# A helical minibinder against Ethylene-overproduction protein 1-like

The target was Ethylene-overproduction protein 1-like from Pentapetalae, possibly a single domain of it: MDDHKEAEAIAELTKVISFKPDLQLLHLRAASYDSMGDLTSTIRDCEAALCLDSSHTDTLDLYQKVQQRAKEQLPT

The starting binder was a 71-residue miniprotein: PSALAKKIIAIVEKMEALAGIDDPESKELFRRLSKIALLFIDILIERHGKKKEAEEIMKMVEEVKKEAANN

Modelled complex:
């Protein structure tokens, strides 16, 4: 899977978030990490977004889904 | 509109709020948000197949850039 667009978007989001933390940008970075399969980074950014707005519906939905997928990685 | 399209539109609204502000920090933030919006427009097309939504958002970006250029 070619994730170059997502990686580039994450880099630009990181620059802006470092300057001015923002709910929508943190959620978007989390969604980009999720698209790349980086579950740890997705969870971290969901948690950061929820610190800014603990009731943000889209972030709560993503957070629940990614936590469930992280649990399901246990079987071998 | 799709969930990703809504998020890109929110970025464009942030750009619109900055377009009338003539200071270096606001201009730099506008430029960075513009780059982010364009990257996600490409993702909206390439990963989600939403070319029509992407074209509509691109028009919004161009209108906001014209507003900023008049400032």
């Amino acid at each position: 899977m070619d994730d170059h667009k997502e990686a580039e978007a994450i880099a630009e989001l990181t620059k802006v978030i470092s300057f001015k933390p923002d709910l929508q940008l943190l959620h978007l970075r989390a969604a980009s990490y999720d698209s790349m399969g980086d579950l740890t980074s997705t969870i971290r950014d969901c948690e950061a977004a929820l610190c800014l707005d603990s009731s943000h519906t889209d972030t709560l939905d993503l957070y629940q889904k990614v936590q469930q997928r992280a649990k399901e990685q246990l079987p071998t | 509109p799709s969930a990703l399209a809504k998020k890109i539109i929110a970025i464009v609204e942030k750009m619109e709020a900055l377009a009338g502000i003539d200071d270096p920090e606001s201009k730099e933030l506008f430029r960075r948000l513009s780059k982010i919006a364009l990257l996600f427009i490409d993702i909206l097309i390439e990963r989600h197949g939403k070319k029509k939504e992407a074209e509509e958002i691109m028009k919004m970006v161009e209108e906001v850039k014209k507003e900023a250029a008049n400032n």

The site lay mostly on target helices. Target Ala9, Leu13, Val16, Phe19, Leu25 and Leu28 offered a nonpolar surface, bordered by charged residues including Lys5, Glu6, Glu8, Glu12, Asp22 and Asp58. Binder helix 1 faced the region around target Leu28, while helix 2 ran along the target from Phe19 to Asp2.

All structures and binding changes described here came from computational prediction, and none was measured. Each candidate carried one or two replacements and was compared with the parent, the best design up to that point.

## Helix 2 opposite target Val16 and Glu12

The first candidate, Leu29Phe, was predicted to associate with the target about as readily as the parent. Leucine at this helix 2 position had rested against target Val16. The larger ring kept that contact and reached target Lys20, while binder Arg32 stopped packing against target Lys15. The extra bulk brought no evident advantage, and the parent stayed.

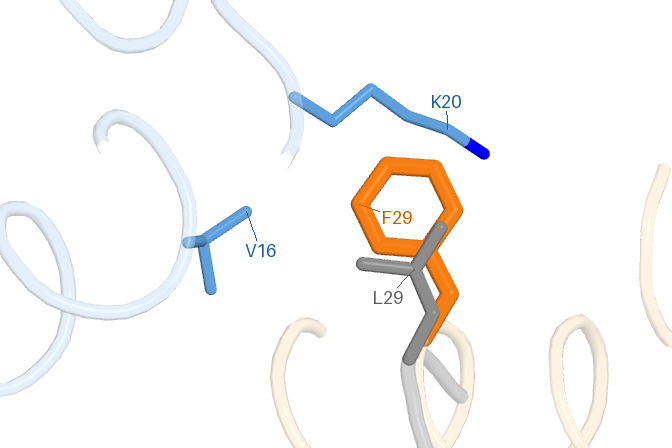
Leu29Phe beside target Val16 and Lys20, with the old side chain in gray, the new one in orange and target residues in blue. Dashes in these pictures mark polar contacts in a single prediction; the text follows the consensus of the predictions, so the two can differ.

After Lys35Gly, also in helix 2, modelled binding remained comparable. The lysine had packed against target Glu12 and formed a salt bridge with it, whereas glycine made no lasting contact. Binder Arg32 also moved away from the like-charged target Lys15. The bridge seemed dispensable, as exposed ion pairs often are, since water competes for both charges. Lys35 was retained.

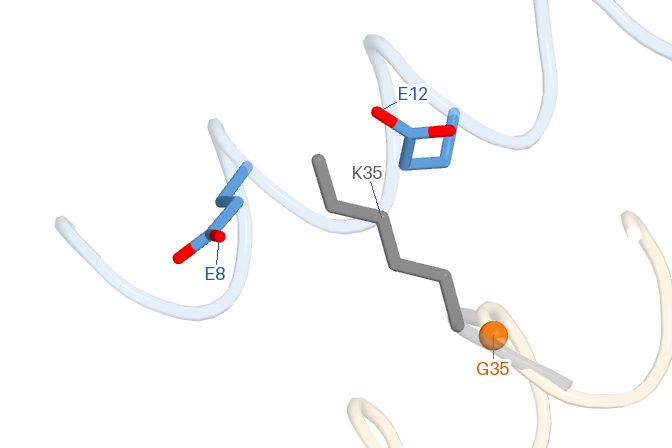
Lys35Gly with target Glu8 and Glu12.

## Both helices and the loop between them

With Ile11Val and Asp42Ser together, predicted engagement of the target intensified. In helix 1, isoleucine had packed against target Leu25 and Leu28, which the shorter valine only grazed. In helix 2, serine stayed against target Lys5 but gave up the aspartate's salt bridge. These thinner contacts did not explain the gain, and neither replacement could be credited alone. This candidate became the parent, and its Lys35 reached target Glu8 as well as Glu12.

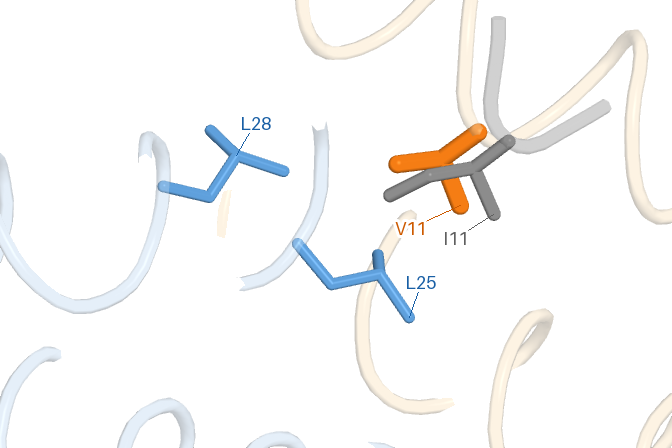
Ile11Val with target Leu25 and Leu28.

Combining Gly20Lys with Lys35Arg left computed binding essentially as it was. Binder position 20 lay in a loop and held no steady contact with the target as either residue. Arginine at 35 preserved the salt bridges to target Glu8 and Glu12, though it no longer packed against Glu8. One positive side chain apparently stood in for the other, and neither replacement was kept.

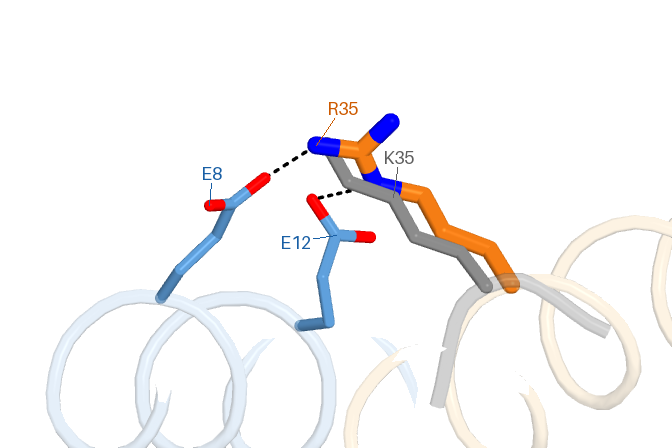
Lys35Arg with target Glu8 and Glu12.

The candidate bearing Lys35Asn and Phe40Val was expected to associate less readily than the parent and was set aside. Asparagine still touched target Glu12 but could not form the lysine's salt bridges. Binder Phe40, in helix 2, had spanned target Ala9, Leu13 and Leu28, while valine reached only Leu28. Since glycine had been tolerated at 35 in the earlier parent, lost nonpolar packing was the likelier cause, although the pairing left this unproven.

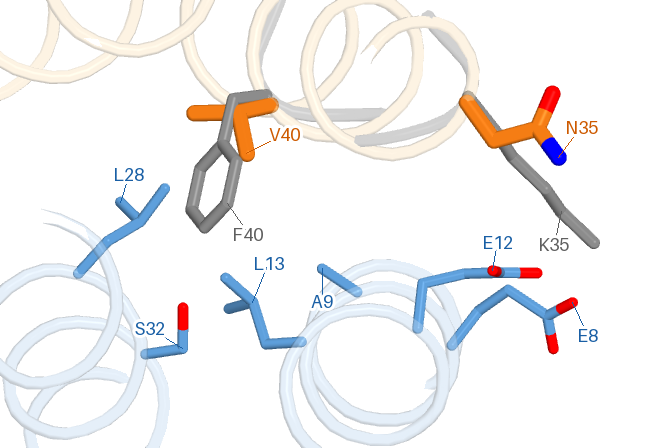
Phe40Val and Lys35Asn among target Glu8, Ala9, Glu12, Leu13, Leu28 and Ser32.

Following Lys14Gln and Leu39Arg, predicted binding deteriorated sharply. In helix 1, neutral glutamine lost the salt bridge to target Asp22 and only brushed Asp22 and Gln24. In helix 2, arginine kept the leucine's contacts with target Glu8 and Ala9, reached Glu12 and paired with Glu8, while binder Lys35 lost its hold on Glu8. The new bridge thus seemed merely to displace an existing one, while placing a charge beside nonpolar Ala9. Either replacement could have been responsible, and both were dropped.

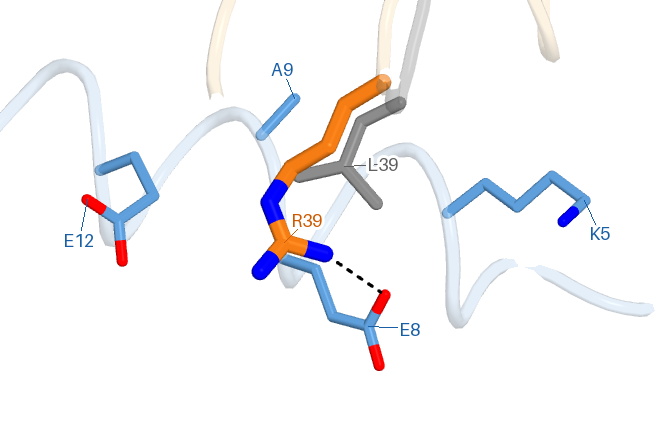
Leu39Arg with target Lys5, Glu8, Ala9 and Glu12.

## Helix 2 along the target's first helix

With Glu46Asn, modelled engagement persisted largely unchanged. The glutamate, far along helix 2, had lain against target Lys5 without a salt bridge, and the shorter asparagine made no stable contact. This peripheral touch appeared to contribute little. The parent was unchanged.

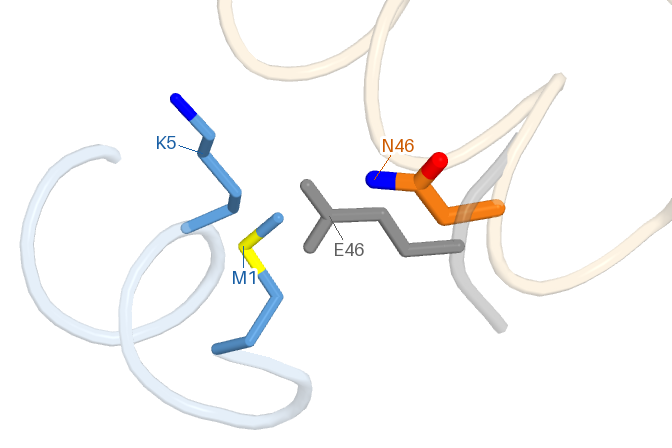
Glu46Asn with target Met1 and Lys5.

On its own, Lys35Arg made no appreciable difference to predicted binding and was not adopted. As before, arginine paired with target Glu8 and Glu12 and packed only against Glu12, where lysine had packed against both. This acidic patch seemed to accept either basic residue.

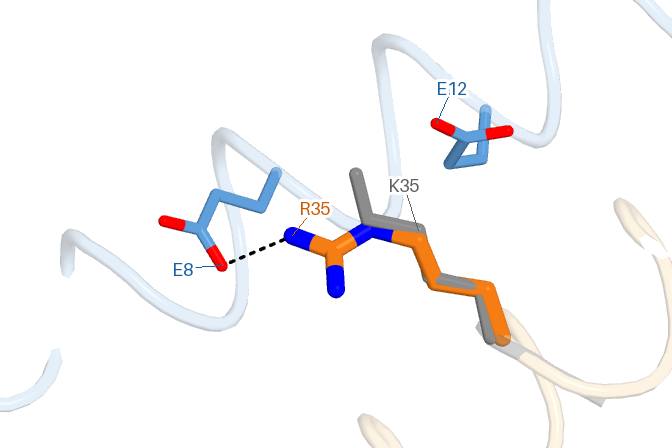
Lys35Arg alone, opposite target Glu8 and Glu12.

The candidate with Ile36Trp and Leu39Glu was computed to associate far less readily than the parent and was discarded. Binder Ile36 had fitted against target Glu12 and Leu13, and Leu39 against Glu8 and Ala9. The variant could not be placed reliably on the target, so its contacts were unknown. Tryptophan may have been too bulky, and glutamate may have been repelled by the target's own glutamates, but the effects could not be separated.

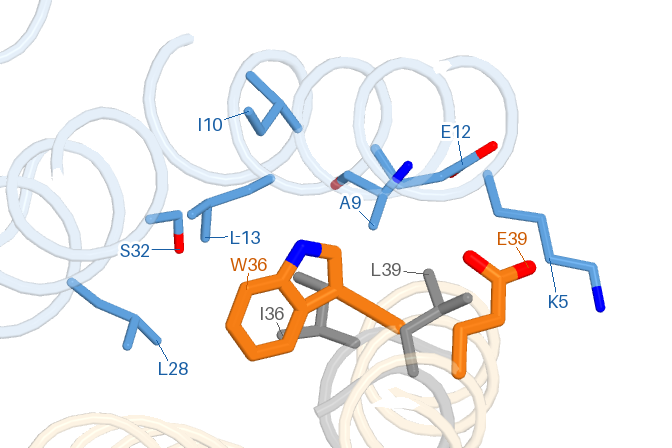
Ile36Trp and Leu39Glu near target Lys5, Ala9, Glu12, Leu13 and Leu28.

After Lys14Met and Leu39Phe, expected binding declined, and the parent stayed. Methionine touched target Asp22 and Leu25 but lacked the charge for the lysine's salt bridge. Phenylalanine kept target Ala9 and traded Glu8 for Lys5 and Glu6. Nearby, binder Lys35, Phe40 and Ser42 lost their packing against target Glu8, Ala9 and Lys5, respectively. The ring may have disturbed the seating of helix 2, though the missing charge at 14 was also a plausible cause.

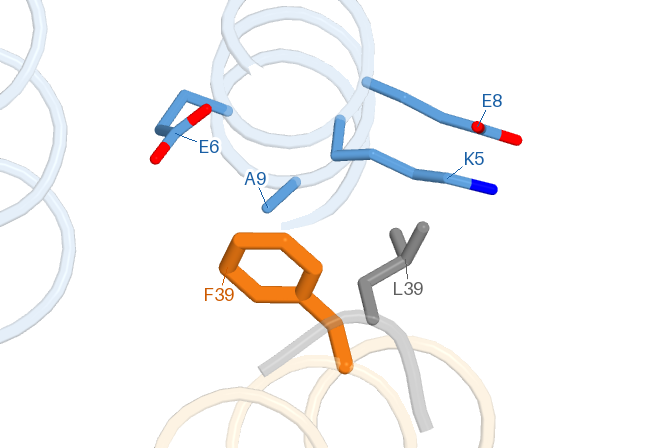
Leu39Phe with target Lys5, Glu6, Glu8 and Ala9.

With Ile36Val, predicted engagement held steady. Valine, also branched and nonpolar, preserved the contacts with target Glu12 and Leu13. Binder Phe40 lost target Leu13, while binder Leu33 and Leu39 picked up target Val16 and Lys5, and binder Lys14 gained a hydrogen bond to target Gln24. The interface apparently adjusted to the smaller side chain, and Ile36 was retained.

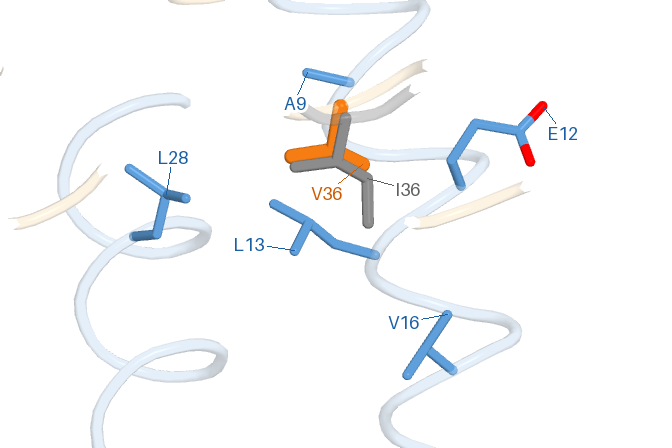
Ile36Val with target Ala9, Glu12, Leu13, Val16 and Leu28.

## Helix 1 and the later turns of helix 2

Together, Leu4Arg and Lys35Pro greatly weakened modelled binding and were rejected. Binder Leu4, early in helix 1, had only skimmed target Leu28, while Lys35 had bridged to target Glu8 and Glu12. No dependable bound arrangement emerged for the variant. Proline lacks a backbone amide hydrogen and tends to kink helices, so it may have distorted helix 2 in a way that the other residues tried at 35 did not. A cost from Arg4 could not be excluded.

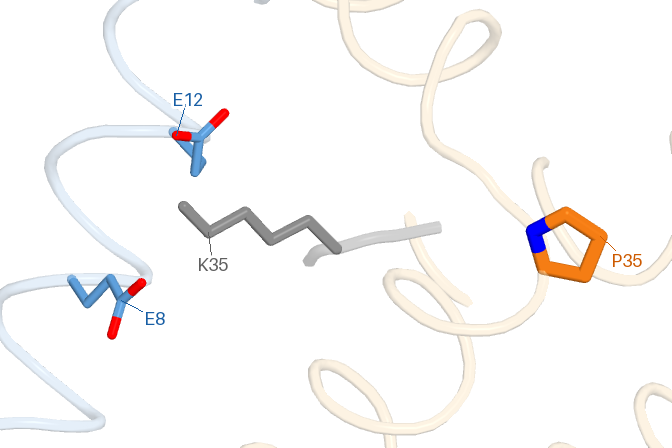
Lys35Pro laid onto the parent's pose, with target Glu8 and Glu12.

The Lys7Tyr candidate was predicted to associate far more readily than the parent. In helix 1, the lysine had packed against target His27 and Leu28 and formed a salt bridge with Asp58. Tyrosine kept that packing, extended it to target Gln24, His56 and Asp58, and hydrogen-bonded to His56 and Asp58. A broad ring with a polar tip seemed well suited to this partly nonpolar, partly polar surface. Elsewhere, binder Lys14 gained a hydrogen bond to target Gln24 and binder Leu39 reached target Lys5, while binder Leu33 left target Leu25. This candidate became the parent.

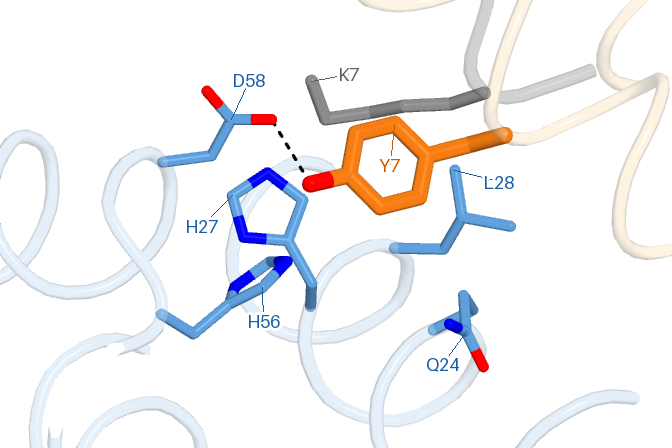
Lys7Tyr with target Gln24, His27, Leu28, His56 and Asp58.

When Leu39Ile was paired with Ile43Ser, computed binding deteriorated, and neither was kept. Isoleucine at 39 reproduced the leucine's contacts with target Lys5, Glu8 and Ala9. One turn further along helix 2, Ile43 had packed against target Lys5 and Glu6, but serine lost both, and binder Ser42 also let go of Lys5. The contacts therefore pointed toward position 43.

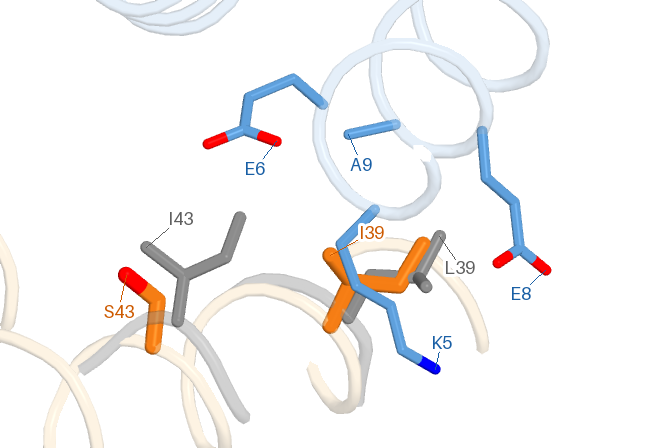
Leu39Ile and Ile43Ser with target Lys5, Glu6, Glu8 and Ala9.

With Tyr7Phe and Arg47Tyr, predicted engagement waned. Phenylalanine covered the same target residues as Tyr7 but, lacking the hydroxyl, made no hydrogen bonds to His56 or Asp58. At the end of helix 2, Tyr47 kept the arginine's hydrogen bond to the backbone of target Asp2 but lost its salt bridge to Glu6. Either polar loss could have explained the decline, and the parent stayed.

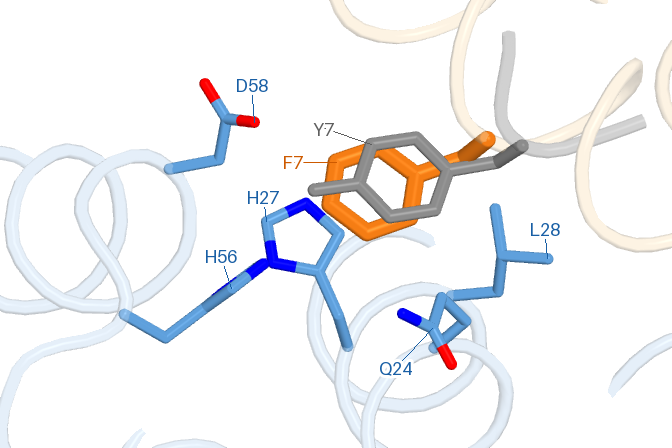
Tyr7Phe with target Gln24, His27, Leu28, His56 and Asp58.

By itself, Leu39Ile left expected binding about where it was and was not carried forward. Like leucine, isoleucine packed against target Lys5, Glu8 and Ala9, and binder Ser42 gained a hydrogen bond to Lys5. This tolerance suggested that Ile43Ser had caused the decline when the two were combined.

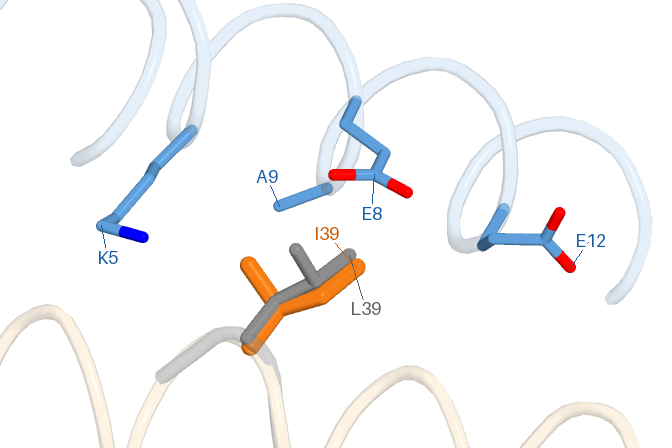
Leu39Ile with target Lys5, Glu8, Ala9 and Glu12.

The Ile43Asn candidate was modelled as associating less readily than the parent and was not adopted. Asparagine lost the isoleucine's packing against target Lys5 and scarcely reached Glu6. Binder Arg47 exchanged its hydrogen bond to the target Asp2 backbone for one to target Ser35, and binder Ser42 gained one to target Lys5. Taken with the serine result, this suggested that position 43 needed a nonpolar side chain against the hydrocarbon portions of target Lys5 and Glu6.

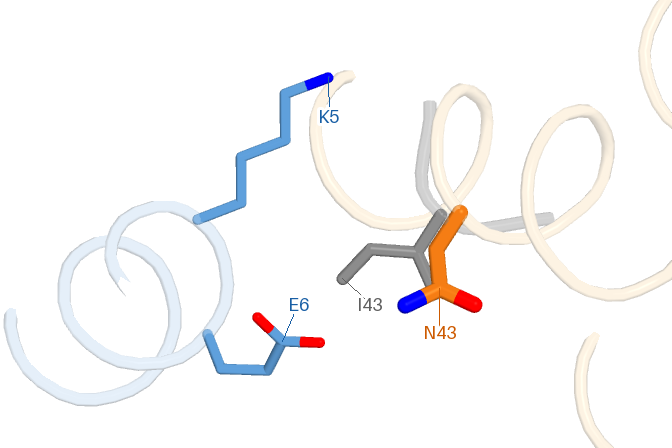
Ile43Asn with target Lys5 and Glu6.

## The interface as a whole

The best design carried Lys7Tyr, Ile11Val and Asp42Ser, and was predicted to bind far better than the starting binder, through a confidently modelled interface: PSALAKYIIAVVEKMEALAGIDDPESKELFRRLSKIALLFISILIERHGKKKEAEEIMKMVEEVKKEAANN

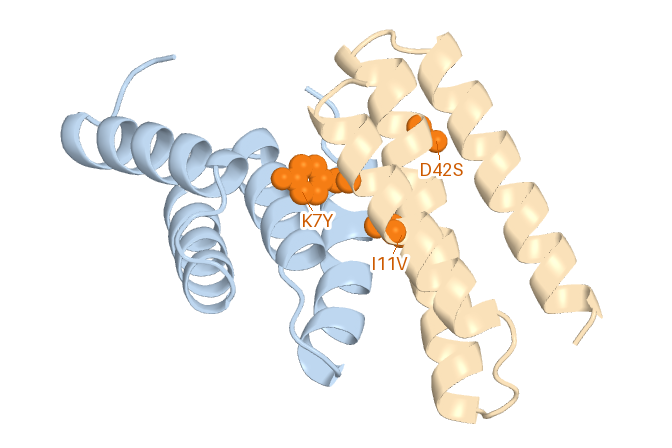
The whole final complex, with the target in pale blue, the binder in pale orange and side chains that differ from the start as orange spheres.

On helix 1, the predictions favored tyrosine at binder position 7, with its ring against target His27 and Leu28 and its hydroxyl toward His56 and Asp58. Val11 and Ser42 were favored as a pair. Lys14 opposite target Asp22 and Arg47 opposite target Glu6 appeared worth keeping, although neither was replaced alone.

On helix 2, the predictions favored a nonpolar stripe: isoleucine or valine at 36 against target Leu13, leucine or isoleucine at 39 against target Ala9, phenylalanine at 40 reaching target Leu28, and isoleucine at 43 against target Lys5 and Glu6. Binder positions 20, 29, 35 and 46 allowed more freedom.

The clearest thing to avoid was a small polar residue at 43. With less certainty, because each came with a second replacement, the predictions also disfavored proline at 35, tryptophan at 36, charged or aromatic residues at 39, and a smaller side chain at 40.